Researcher: The target is a putative restriction endonuclease domain-containing protein from Cyanophyceae.

Its sequence, possibly just one domain, is: MTATLPIAHFSITDYHRMIEAGIIGDRRIELINGLLVEMSPEGVEHTYFEENLAKQLEKALAGKAYVRENKPITLADSEPEPDIAVVKLPRSQYLQHHPFAEHILLVVEVAKSSLPYDRTIKKELYAQANIPEYWLVDLQNRRVMVWRSPQGKTYQTELECNLADLLSMAAFPKLSITVASIFAD

The starting design, a 65-residue minibinder, is: GLSPEEARAQALPIIRSNQFGFRLALKGGSDEIMSLIMRKVQVFVDEGNEVAREALARMRRLRAQ

A model of the two together, with the target as the first chain:
Amino acid sequence: MTATLPIAHFSITDYHRMIEAGIIGDRRIELINGLLVEMSPEGVEHTYFEENLAKQLEKALAGKAYVRENKPITLADSEPEPDIAVVKLPRSQYLQHHPFAEHILLVVEVAKSSLPYDRTIKKELYAQANIPEYWLVDLQNRRVMVWRSPQGKTYQTELECNLADLLSMAAFPKLSITVASIFAD
Amino acid sequence: GLSPEEARAQALPIIRSNQFGFRLALKGGSDEIMSLIMRKVQVFVDEGNEVAREALARMRRLRAQ
């Protein structure tokens, strides 16, 4: 008989109890598939280019969606803090809870050293949660990987956007940014 | 089914996560969260997992200090 492990994993309720007890502090911790994971500090390139993209998305999406930076989203067995999450309006609903998968239009991770993790574990996590679109901003190769149409643990559509390409969300196909602008300066 | 070695390998990350959470609760002075975590690990101990038994024993020793 194979042991089931659901009780030994931390639930979302357990994780919120830890936060309320103040034991997480200012550590960069996420709950991923019921496990506590401590994230590495962000480097200067990560911080700079993440901010570039967030500002451009905020400008492009003004009045149409809410752009969140480094804030939790609540999934079935996970509460990651993606670099960017674009979520549905009105913003006031997020006084009651962090965004759930049905509120999320796009998740973005900006990666250099975390590229293997963000390309595998995080992609699988977001697909399983039915998050409709996932972008991985690859600082090493100066490109954006785009995944859409989640089904199970995979995305059915994969695109690679290079510096010469335009990048747009499936939810707002008429609003685009240039990939080159993400990596400006 | 899983071999004993494979089952132990699957449980190890979960036990390590519980140990990490326990250390946070200990440092933060939360008896409530320490007890919650020890109960979760006890489930593995009750199923005969030797890694969990050692982890729980260590938690008890740390809490007693």

How does it sit?

Modeller: All structures and binding outcomes here are computed predictions, with nothing measured. The binder's first helix lays I14, S17, N18, F20 and L24 along a largely hydrophobic target surface that includes L5, A8, F10, I23, I29, L35 and L36. Its second helix brings I33, L36, I37, K40, V43 and F44 against the target's N-terminal region, from L5 to I23.

Researcher: What happens with K40->W and F44->M, both in the second helix?

Modeller: The calculation strongly disfavors the pair, and no reliable pose emerges. Binder K40 normally hydrogen-bonds to the backbone of target I7 and H9, lies against A8 and F10, and forms a salt bridge with D14. Tryptophan cannot supply that charge, while methionine removes the ring resting on target L5 and A8. Either could contribute.

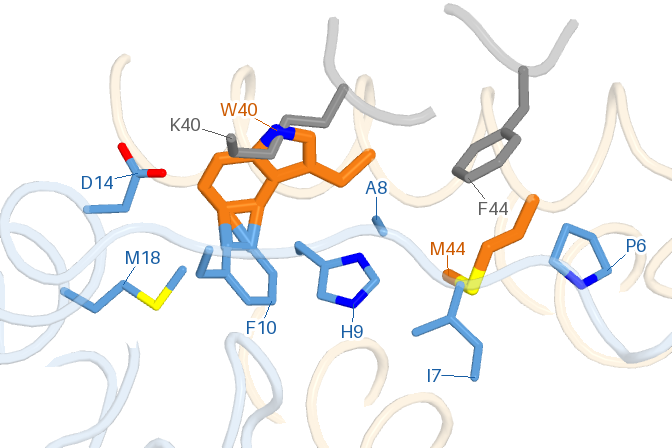
K40->W and F44->M near target A8, F10 and D14, with old side chains gray, new ones orange and target residues blue. In every panel, a dashed line is a polar contact in that particular model; the text goes by what most predictions agree on, which may be fewer bonds.

Researcher: And I14->T in the first helix, with K40->P?

Modeller: A large predicted loss, with no dependable placement. Threonine offers less hydrophobic surface to target L5, A8, H9 and L35, and proline both removes the lysine's amine and tends to break helices. Their effects cannot be separated.

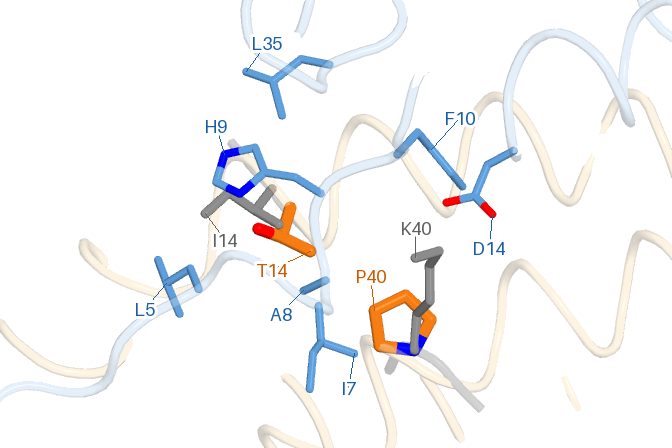
K40->P and I14->T, overlaid on the earlier pose, near target L5, A8, H9 and D14.

Researcher: What about P13->I with S17->N, in the first helix?

Modeller: This is predicted to boost binding, and becomes the baseline. Binder N17 keeps the serine's hydrogen bond to the backbone of target L36, and now packs against that residue as well as L35. Position 13 only grazes target L35 either way, though replacing proline may steady the helix. Neither mutation can take sole credit. Meanwhile, binder I14 loses target L35, binder L24 loses target I23, and binder R39 approaches the like-charged target R17.

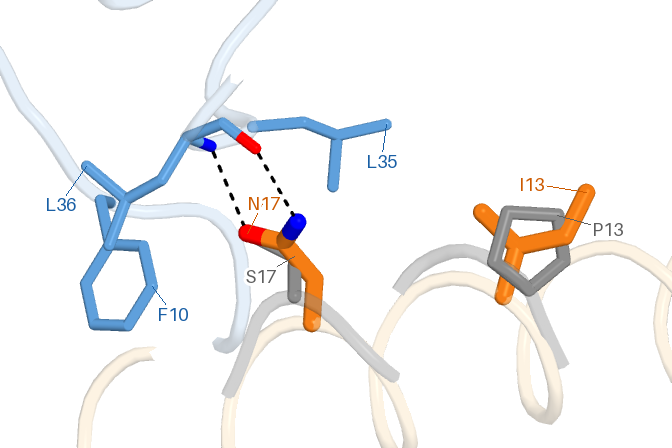
S17->N and P13->I beside target F10, L35 and L36.

Researcher: From that baseline, what does L2->F do in the binder's opening loop?

Modeller: Predicted affinity holds level, so the baseline stays. Leucine brushes target T2 and L5, and phenylalanine brushes only L5, apparently too peripheral for the ring to matter.

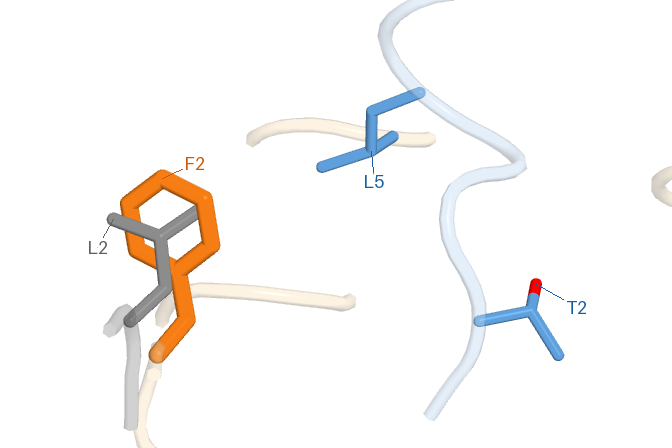
L2->F near target T2 and L5.

Researcher: And A7->D, early in the first helix?

Modeller: The calculation is indifferent, and alanine stays. It skims target L5, while aspartate skims M1, T2 and L5 without finding a charge partner.

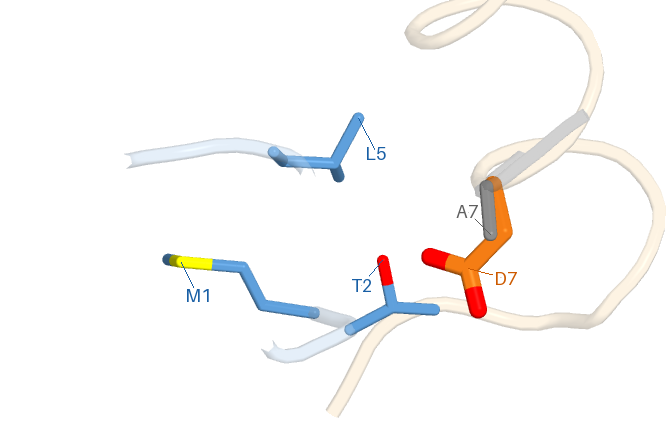
A7->D near target M1, T2 and L5.

Researcher: What about A7->G?

Modeller: No appreciable predicted change, so it is not kept. Glycine has no lasting contact with the target, suggesting that the alanine's methyl contributes little.

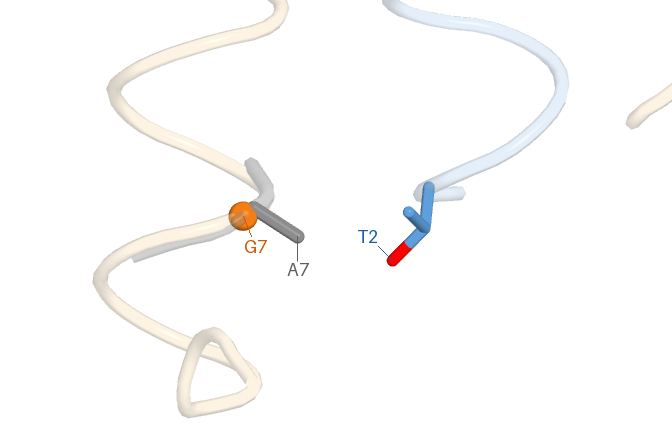
A7->G with target T2.

Researcher: How does I14->K fare?

Modeller: It is less likely to bind, by the model. Isoleucine packs against target L5, A8 and H9, whereas lysine retains only H9. A flexible, charged side chain probably covers this nonpolar patch less well than a branched hydrocarbon.

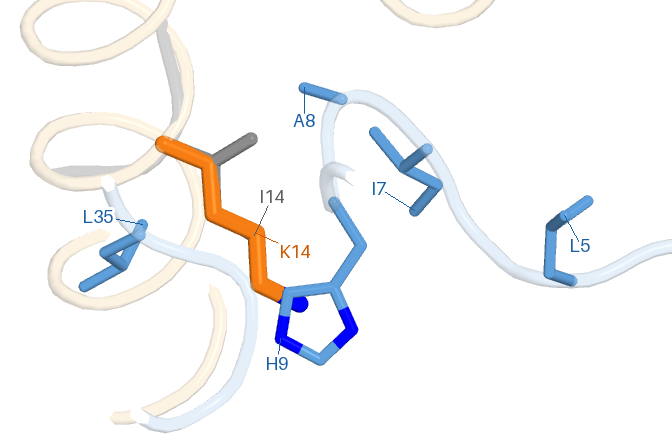
I14->K among target L5, A8, H9 and L35.

Researcher: And A25->G, later in that helix?

Modeller: Predicted binding is about the same, and the baseline stands. Both residues make only glancing contact with target I23, so there seems little to lose.

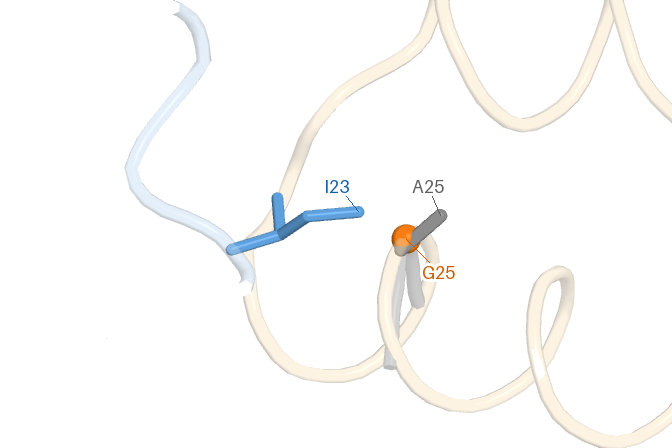
A25->G beside target I23.

Researcher: What about I33->M with I37->L, in the second helix?

Modeller: Predicted affinity falls sharply. Yet binder position 33 still meets target R17, M18 and I23, and position 37 still meets F10. Binder L36 loses target D14, while binder L24 regains target I23. These shifts hardly explain so large a drop, though isoleucine's shape may matter at one or both sites.

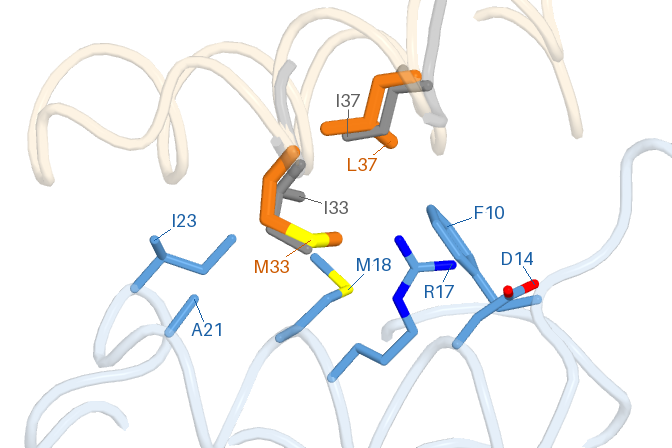
I33->M and I37->L against target F10, R17, M18 and I23.

Researcher: And A7->S with K40->A?

Modeller: They are heavily disfavored by the calculation, which finds no convincing pose. Alanine at 40 cannot reach the target's backbone or pair with its D14. Since binder position 7 tolerates aspartate and glycine, losing the lysine is the likelier cause.

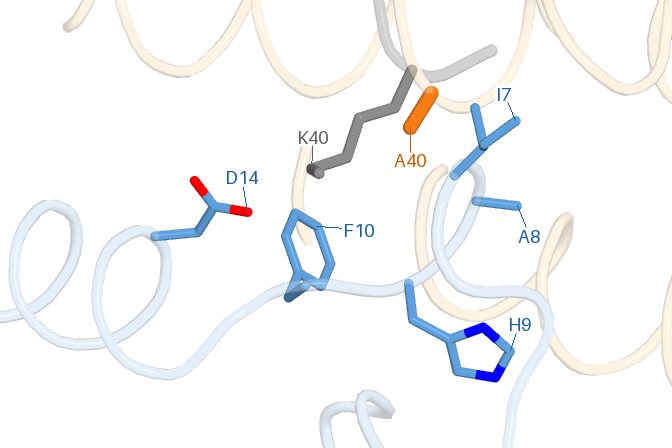
K40->A facing target I7, H9, F10 and D14.

Researcher: What does K40->H do alone?

Modeller: It is predicted to diminish binding greatly. Histidine still packs against target A8 and F10, and hydrogen-bonds to the A8 backbone, but the bonds to I7 and H9 and the salt bridge with D14 disappear. Being shorter and mostly neutral, it seems unable to replace lysine's reach and charge.

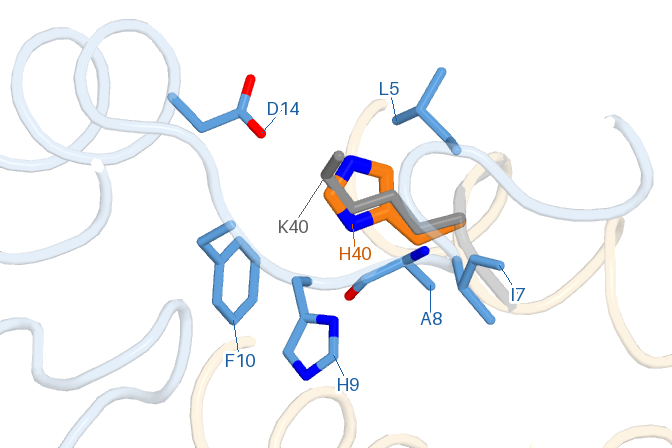
K40->H among target I7, A8, H9, F10 and D14.

Researcher: And I14->K together with K40->Y?

Modeller: The predicted loss is large, and the pose is uncertain. I14->K alone is a milder setback, so tyrosine probably adds damage, putting a bulky neutral ring where the amine meets target D14.

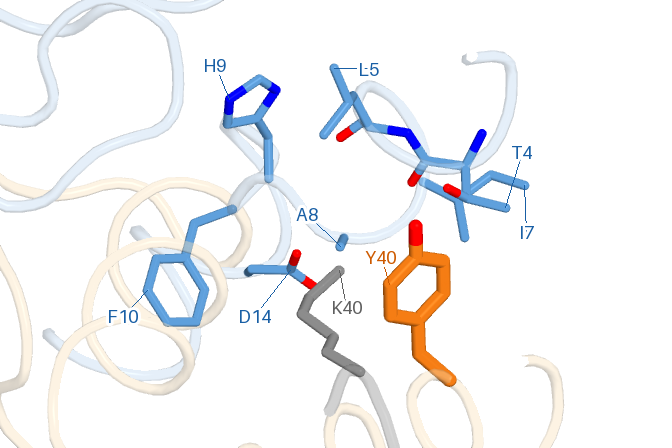
K40->Y, overlaid on the earlier pose, near target A8, F10 and D14.

Researcher: How about I33->L with E47->T, in the second helix?

Modeller: The prediction barely moves, and neither is carried forward. Leucine keeps the isoleucine's contacts with target R17, M18 and I23, and neither residue at 47 steadily engages the target here. Binder R39 moves away from target R17, with no evident net benefit.

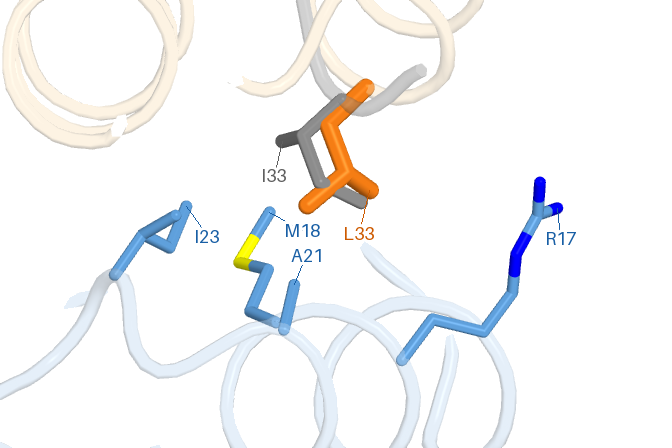
I33->L beside target R17, M18 and I23.

Researcher: What about L24->W, in the first helix?

Modeller: That variant is far less likely to bind, by the model. Leucine rests on target R27, while tryptophan also reaches I24, I29 and L36. However, binder F20 loses its packing on target I29 and L36. The large ring appears to displace a neighbour that fits better.

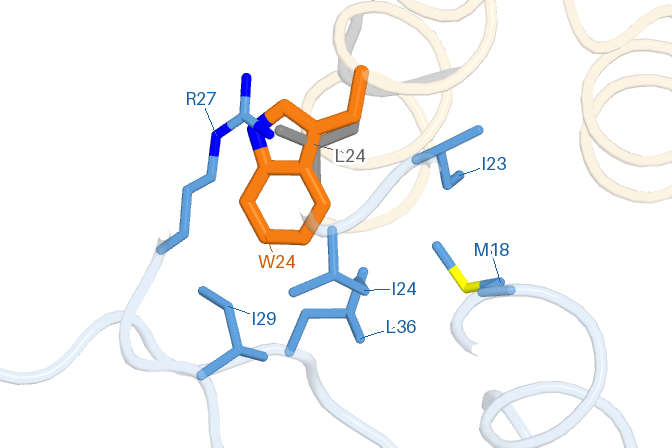
L24->W among target I24, R27, I29 and L36.

Researcher: And G28->W with I33->L?

Modeller: Predicted affinity drops steeply, with no trustworthy pose. Leucine at 33 is tolerated alongside E47->T, so suspicion falls on the tryptophan. Binder G28, late in the first helix, just brushes target I23 and may have no room for a large side chain.

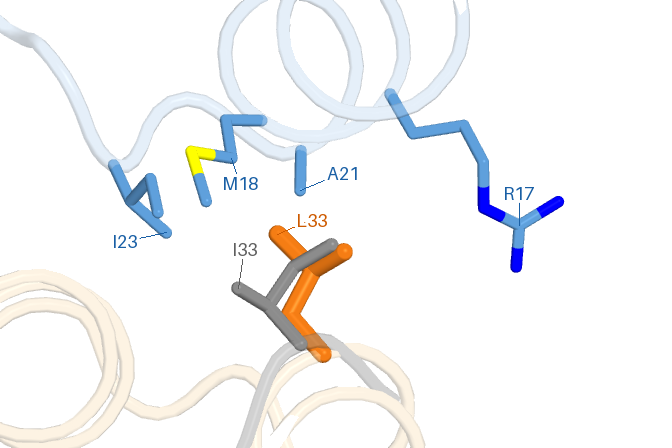
I33->L with target R17, M18, A21 and I23.

Researcher: What does K40->I do?

Modeller: The calculation strongly disfavors it and cannot place the binder with confidence. Isoleucine's side chain offers neither hydrogen bonds to the target backbone nor a charge for target D14, which suggests that hydrophobic packing alone is insufficient here.

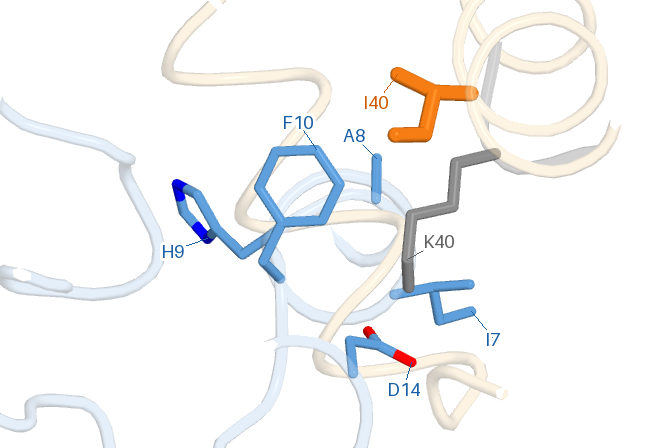
K40->I, overlaid on the earlier pose, near target I7, H9, F10 and D14.

Researcher: And N18->L, in the first helix?

Modeller: A predicted gain, making this the baseline. Both side chains pack against target F10. The asparagine's starting hydrogen bond to the target A8 backbone is already absent in the preceding baseline, so leucine probably gives up little while offering the aromatic ring a better nonpolar partner.

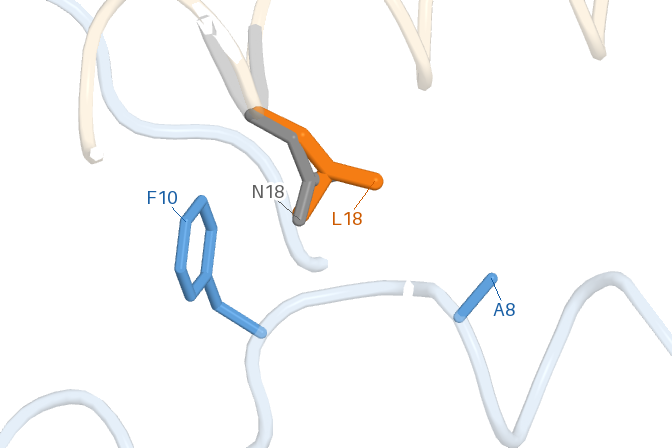
N18->L beside target A8 and F10.

Researcher: Which design comes out best overall?

Modeller: The one carrying P13->I, S17->N and N18->L, with a confidently modelled interface and predicted binding far above the start.

Its sequence is: GLSPEEARAQALIIIRNLQFGFRLALKGGSDEIMSLIMRKVQVFVDEGNEVAREALARMRRLRAQ

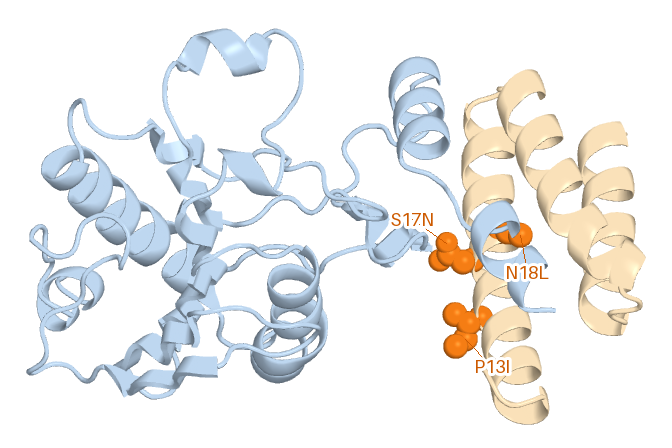
The final complex, with the target pale blue, the binder pale orange and side chains that differ from the start as orange spheres.

Researcher: So what does this target want from a binder?

Modeller: Above all, the predictions favor lysine at binder position 40, bonding to the backbone of target I7 and H9 and pairing with D14. Around it they favor hydrophobic side chains: I14 on target L5, A8 and H9, L18 and I37 on target F10, and isoleucine or leucine at 33 on target M18 and I23. Asparagine at 17, against target L35 and L36, is favored together with isoleucine at 13.

Binder F20 covers target I29 and L36, and binder F44 covers target L5 and A8, though neither is varied alone. In the final model, binder E32 also pairs with target R17 and binder E47 hydrogen-bonds to target T4. Binder positions 2, 7 and 25 tolerate the changes tried, with no predicted gain.

The predictions argue against replacing K40, putting lysine at 14, combining methionine at 33 with leucine at 37, and placing tryptophan at 24 or, probably, at 28.